The starting design was a nanobody set against an SMI1/KNR4 family protein from Archangium, with its CDR3 loop lying along a target helix and the neighbouring loops. All structures and binding outcomes described here were computed rather than measured.

Target sequence: MSVSIEDSYAPLSPRQLEEAESRLAIELPQEYRAFLLAHNGGRPSPDAFQMEGRWEMVDRFLGIHEGEHDNLLDYVKAYAGRLPAELLPIAHDAFGNLICLAVRGPEHGGVYFWDHEWEAGRGEPPGYDNVTCVAESLDAFLASMSALPDEEDVPA

Starting nanobody, numbered sequentially rather than by an antibody scheme: EVQLQASGGGLVQAGGSLRLSCAASGSTSNIHFMAWYRQSPGKERELVAKSNGVTTNYADSVKGRFTISNDAAKNTVDLQMNSLKPEDTAVYYCNAELVEISGGSIRFEDVWGQGTQVTVSS

This is the structural model for those sequences.
């Protein structure tokens, strides 16, 4: 199943992406660079994925732009010190949780779910107790996405 | 609304120490970072140190001499300034950076305290 992305922000040039990488001081994984060049943020369809036997949904992938909504650079700034240093926020759900991409370390390229309800306390270092691996790569994550199952298909 | 109250400035001889204190009051739950800035005559306001209780940044000119202490539970940030030099003479300003996250939108706002004079005599 291929995922379509709707309501993307203005297309990025490779130069704009390089400028963003410089501002972030991060070399983005190649799959994420390709994703951003193809779709500067937006809403996935289908939008659901499974995590530890539960269904979760992506609301929006973040984009690189100057507005206040779904803004990747603003999310990095706002969550500084709240996420493990290896994780970059790349999307969010409707409930304040994040989908993150590992941009450093041995898990580089993996996709992770960050659960805001179990976040470390204010002023405490972020840990991994609220972080779950959901895919080994961005392409694998996108390939795993589906629609939620219908209730009529659930056995009695 | 957030208000900042700073204190602790004064006159000190070179090599001496001062401790600046800043307390935030009001709607403090949105505070992202607390910081100290300084401004010398004829220069722009510059960051001295900032902290959110987890990460801390210092200006190169004060590393090893100044220590920022952030107490998130009390919404206070202190700056211990040791080995003061005449070049540290400035008005020091406490700052709080507020962040609001709502529906995928993020807004940042800076709140500033009143300046406090630090004068280091040779």
């Amino acid at each position: 199943m291929s995922v379509s992305i709707e309501d993307s922000y203005a297309p990025l040039s490779p130069r704009q992406l390089e400028e963003a990488e410089s501002r972030l001081a991060i070399e983005l994984p190649q799959e994420y660079r390709a994703f951003l060049l193809a779709h500067n943020g937006g809403r996935p369809s289908p939008d659901a994925f499974q995590m530890e036997g539960r269904w979760e949904m992506v609301d929006r992938f973040l984009g690189i732009h100057e507005g206040e909504h779904d803004n990747l650079l603003d999310y990095v700034k706002a969550y500084a010190g709240r996420l493990p240093a290896e994780l970059l926020p790349i999307a969010h759900d409707a409930f304040g949780n994040l989908i993150c991409l590992a941009v450093r370390g041995p898990e580089h390229g993996g996709v992770y779910f960050w659960d805001h309800e179990w976040e470390a306390g204010r002023g405490e270092p972020p840990g991994y107790d609220n972080v779950t691996c959901v895919a080994e790569s961005l392409d694998a994550f996108l390939a795993s996405m589906s629609a939620l199952p219908d209730e009529e298909d659930v056995p009695a | 609304e957030v208000q900042l109250q700073a204190s602790g400035g004064g006159l000190v001889q070179a090599g001496g120490s001062l401790r600046l204190s800043c307390a935030a009051s009001g709607s403090t739950s949105n505070i992202h970072f607390m910081a100290w800035y300084r401004q010398s005559p004829g220069k722009e306001r510059e960051l001295v140190a900032k902290s959110n209780g987890v990460t801390t940044n210092y200006a190169d000119s004060v590393k090893g001499r100044f220590t920022i202490s952030n107490d998130a539970a009390k919404n206070t940030v202190d700056l211990q300034m040791n080995s003061l030099k005449p070049e540290d003479t400035a008005v020091y300003y406490c700052n709080a950076e507020l962040v609001e996250i709502s529906g995928g939108s993020i807004r940042f706002e800076d709140v500033w305290g009143q300046g406090t004079q630090v004068t280091v005599s040779s």

In CDR3, Val99, Ile101, Ile106 and Phe108 covered the target helix from Asp74 to Tyr79, and Glu97 formed a salt bridge with its Lys77. The binder's His32 and Asn52 hydrogen-bonded to the backbone of target Lys77 and Ala80, respectively, while its framework reached target Arg122.

The first step combined T28A in CDR1 with G103K and S105D in CDR3. Thr28 had grazed target Arg122, Gly103 had grazed target His69, and Ser105 had rested against that histidine. Given these swaps, the variant was expected to bind less well than the parent sequence. Asp105 gained a hydrogen bond to His69, but Lys103 found no steady partner and Ile106 lost its backbone bond to target Glu68. No single swap could be blamed.

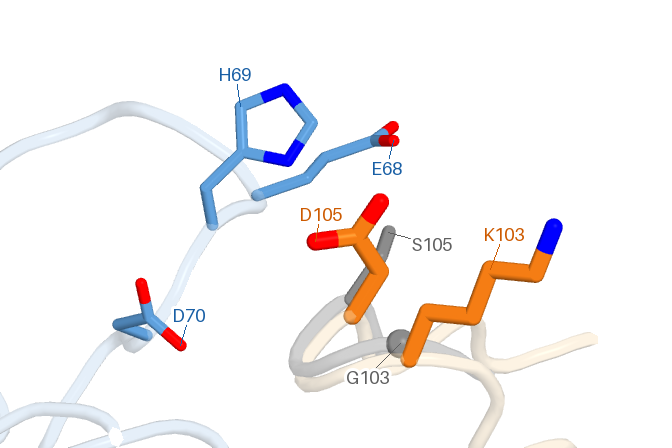
S105D and G103K near target Glu68, His69 and Asp70, with old side chains gray, new ones orange and target residues blue. Here and below, any dashes link polar atoms that lie close in one sampled model; some don't hold up in repeat predictions, and the text doesn't count them.

Next, I101P replaced the CDR3 isoleucine that lay against target Tyr79. Predicted binding weakened sharply, and the nanobody could no longer be placed reliably. Proline probably gave up a nonpolar contact while forcing an unsuitable bend on the loop.

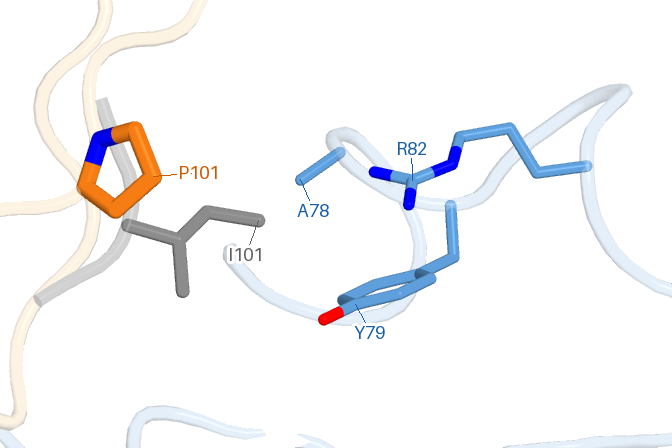
I101P with target Ala78, Tyr79 and Arg82.

V99Y enlarged a CDR3 residue that touched target Ala78. The model suggested far lower affinity, with no dependable binding arrangement. An aromatic ring may have been too bulky so close to the helix.

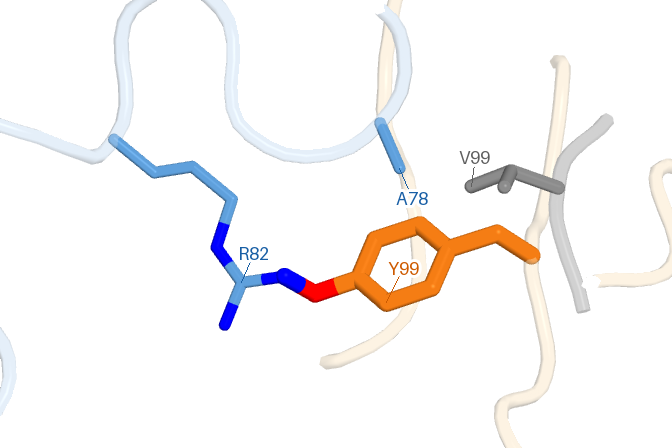
V99Y with target Ala78 and Arg82.

F108M exchanged the CDR3 ring spanning target Asp74, Lys77 and Ala78 for a flexible chain. The variant was expected to fall far short of the parent sequence. Its position on the target became uncertain, perhaps because methionine lacked the broad, rigid face of phenylalanine.

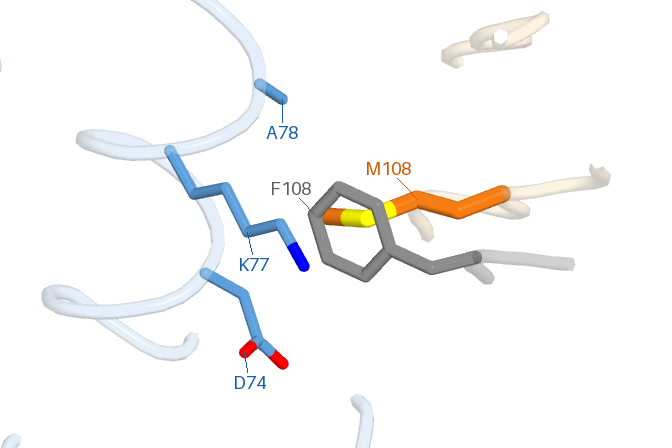
F108M with target Asp74, Lys77 and Ala78.

The following step introduced T28I, G103P and S105H, where the old residues had lightly touched target Arg122 (Thr28) or met target His69 (Gly103 and Ser105). Together they strengthened predicted binding, and this variant became the parent sequence. Pro103 settled against target Ala94 and Phe95, and His105 lay along Glu68 and His69, hydrogen-bonding to the glutamate. Ile28 remained peripheral. The new nonpolar and polar contacts both looked useful, though this step could not apportion the credit.

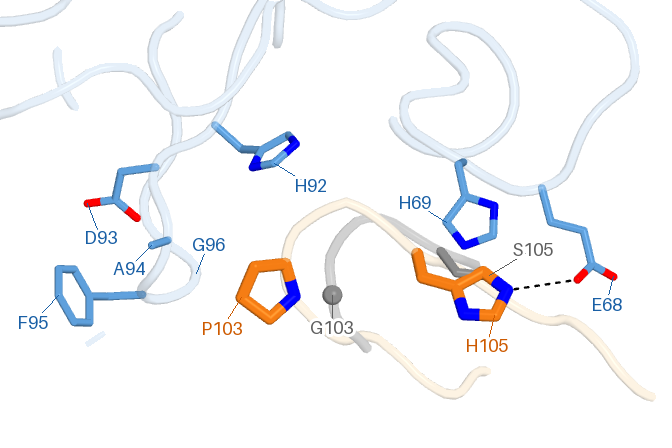
G103P and S105H with target Glu68, His69 and the stretch from His92 to Gly96.

H105S then restored serine in place of the histidine that engaged target Glu68 and His69. Modelled affinity was lower than before. Serine only skimmed those residues and Tyr75, and a new bond from the binder's Gly104 backbone to His69 did not compensate. Histidine thus contributed in its own right, probably by combining reach, a flat surface and a hydrogen-bond donor.

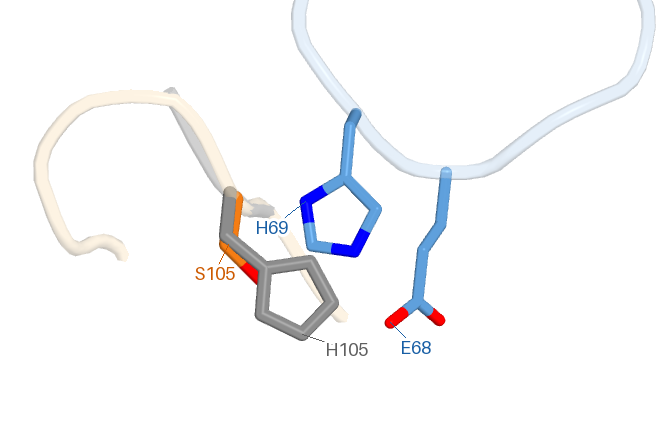
H105S with target Glu68 and His69.

The same H105S swap was next joined by H32Y and I106V. Besides the contacts of His105, this put in play the bond from His32 to the target Lys77 backbone, its contact with Ala78, and the cover Ile106 gave to target Asp74, Tyr75 and Ala78. The variant was expected to bind far more weakly than the parent sequence. Yet Tyr32 and Val106 kept their predecessors' partners, and Ser105 bonded to Glu68, so the contacts explained little. Since the loss exceeded that from H105S alone, the larger tyrosine, the shorter valine or both probably added to it.

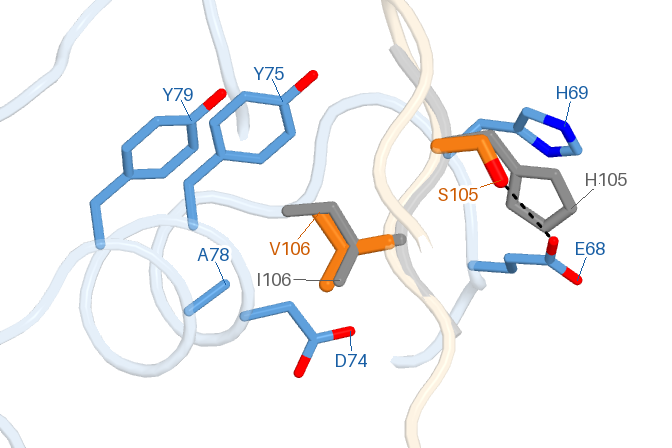
I106V and H105S with target Glu68, His69, Asp74, Tyr75, Ala78 and Tyr79.

P103V, R107S and F108M came together in CDR3. Pro103 had rested on target Ala94 and Phe95, Arg107 had brushed Glu68, and Phe108 had covered the helix. The combination weakened predicted binding. Val103 and Met108 retained the same partners, while Ser107 had no stable contact. Methionine could evidently occupy position 108 in this background, although a poorer fit there or either other swap might have caused the decline.

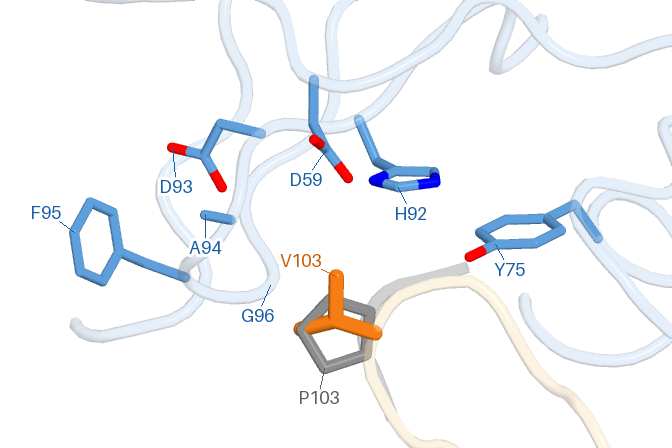
P103V with target Asp59, Tyr75 and His92 through Gly96.

H32M changed the CDR1 histidine that bonded to the target Lys77 backbone and touched Ala78. The model left affinity about where it was, and the parent sequence was retained. Methionine lost the hydrogen bond but leaned on both residues, suggesting that nonpolar contact could stand in for it.

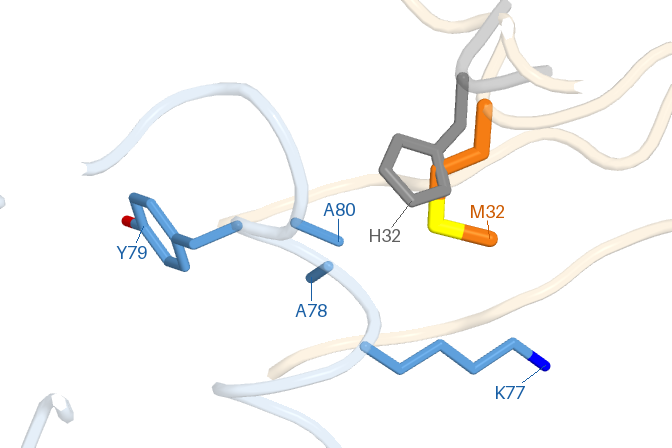
H32M with target Lys77, Ala78, Tyr79 and Ala80.

G104N added a side chain to a CDR3 residue whose backbone bonded to target Asp70 and Tyr75. The variant was expected to trail the parent sequence by a wide margin. The Asp70 bond survived, but the Tyr75 bond disappeared and Pro103 lost target Phe95, even as the binder's Phe33 gained contact with target Ala80. The turn probably needed the small size or backbone freedom of glycine.

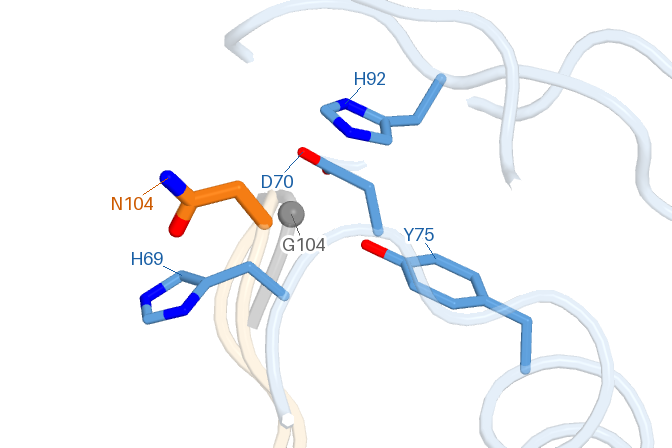
G104N with target His69, Asp70, Tyr75 and His92.

In CDR2, T55D altered a threonine that only just reached target Gly81. Predicted binding was essentially unchanged, and the swap was not kept. Aspartate hydrogen-bonded to the Gly81 backbone, a gain perhaps offset by the cost of stripping water from a charged group.

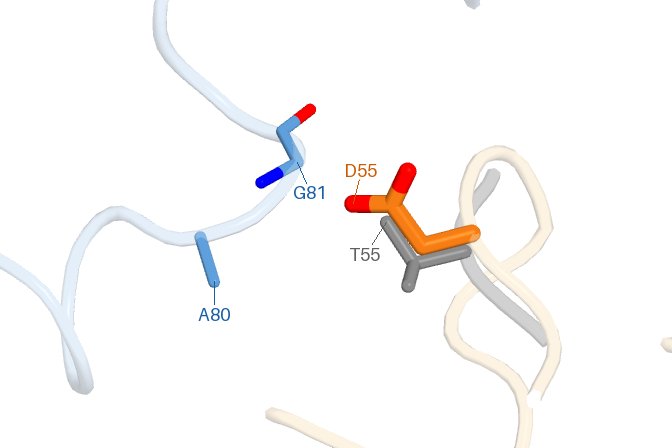
T55D with target Ala80 and Gly81.

R107H replaced the CDR3 arginine lying at the edge of target Glu68. Modelled affinity stayed about level, so the arginine remained. His107 formed a hydrogen bond to Glu68, while target Arg122 traded its bond with the binder's Asn75 for one with the Ser29 backbone. These polar contacts were probably too exposed to count for much.

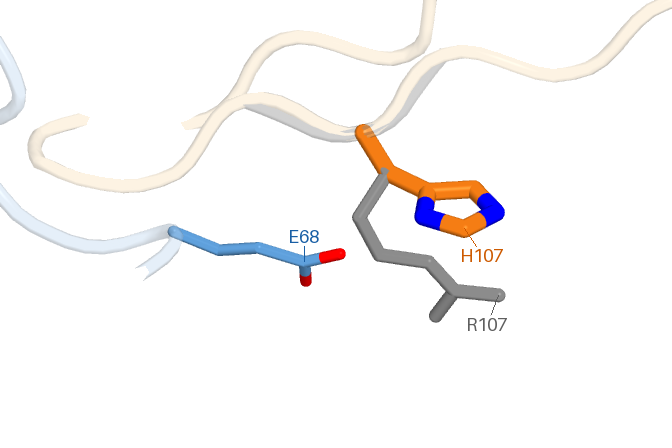
R107H with target Glu68.

V99P revisited the CDR3 valine, which in this parent sequence only grazed target Ala78. The variant was expected to bind less well. Proline actually made fuller contact with Ala78, so the cost more likely lay in its constrained backbone and missing amide hydrogen.

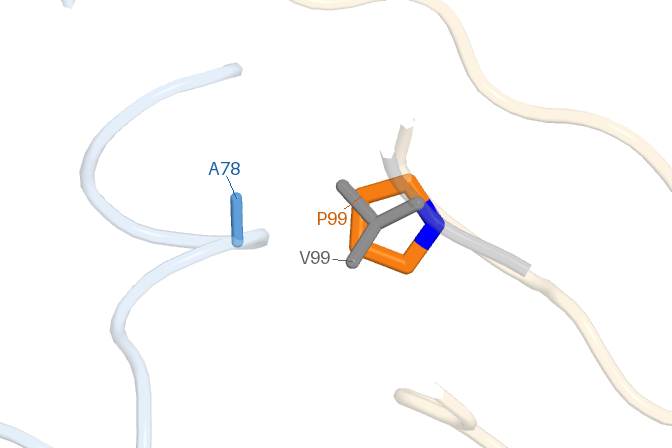
V99P with target Ala78.

G53S modified a CDR2 glycine in faint contact with target Gly123. It left predicted binding much as it was and was not carried forward. Serine found no lasting partner, suggesting room for a small side chain but little for it to do.

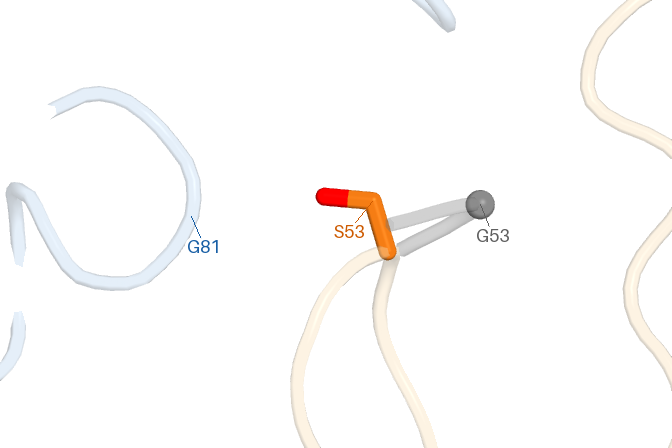
G53S with target Gly81.

T55I placed a larger, nonpolar residue where the binder's threonine skimmed target Gly81. The model suggested much higher affinity, and the variant became the parent sequence. Isoleucine lay against both Ala80 and Gly81. Their small size leaves a shallow surface accessible, and covering it with hydrocarbon apparently achieved what the hydrogen bond from aspartate had not.

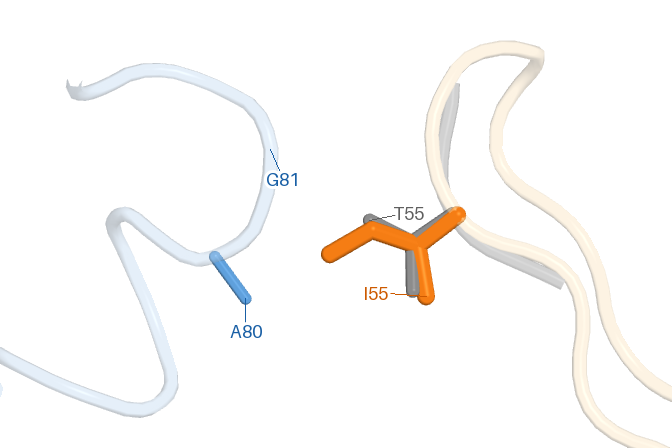
T55I with target Ala80 and Gly81.

I28Q put a polar side chain in place of the CDR1 isoleucine that brushed target Arg122. The variant was expected to roughly equal the parent sequence, which was retained. Glutamine made equally slight contact, consistent with a position on the rim of the interface.

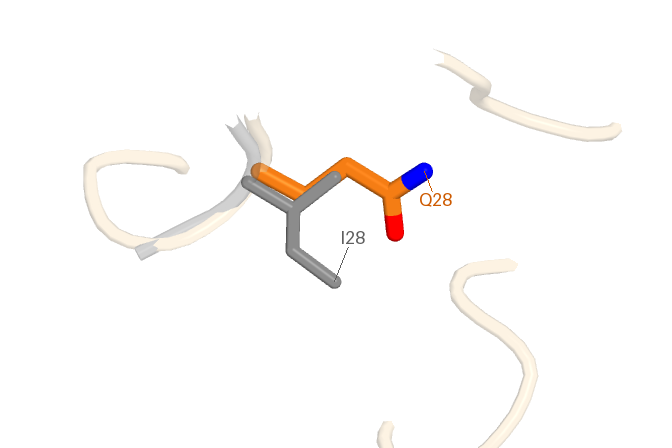
I28Q, with no target residue near enough to be drawn.

The best design overall carried T28I, T55I, G103P and S105H. It had a confidently modelled interface and was predicted to bind far better than the starting nanobody.

Final sequence: EVQLQASGGGLVQAGGSLRLSCAASGSISNIHFMAWYRQSPGKERELVAKSNGVITNYADSVKGRFTISNDAAKNTVDLQMNSLKPEDTAVYYCNAELVEISPGHIRFEDVWGQGTQVTVSS

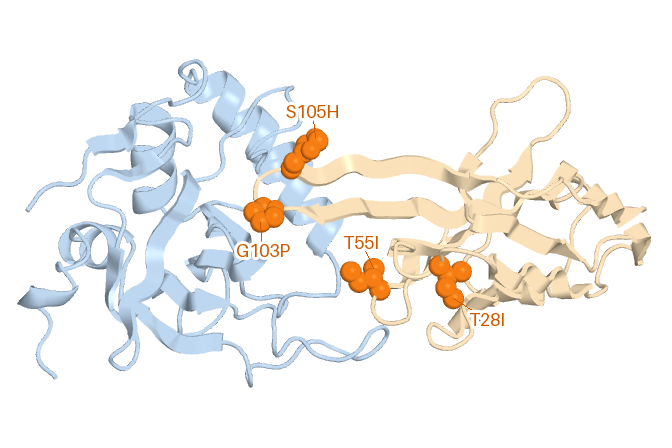
The final complex, with the target pale blue, the binder pale orange and side chains that differ from the start shown as orange spheres.

For this target, the predictions favored close nonpolar cover of the helix from Asp74 to Tyr79, supplied by the binder's Val99, Ile101, Ile106 and Phe108. Polar anchors from Glu97 to target Lys77 and from Asn52 to the Ala80 backbone accompanied it, though neither was varied. At the CDR3 tip, the preferred arrangement was proline at 103 against target Ala94 and Phe95, glycine at 104 bonding to Asp70 and Tyr75, and histidine at 105 engaging Glu68 and His69. In CDR2, isoleucine at 55 over target Ala80 and Gly81 gave the clearest gain from a single swap. Position 32 accepted histidine or methionine, and positions 28, 53 and 107 tolerated the single swaps tried.

The predictions argued against proline at 99 or 101, a bulky ring at 99, losing the ring at 108, and replacing the glycine at 104. An extra hydrogen bond, as at 55 or 107, was not enough by itself to improve predicted binding.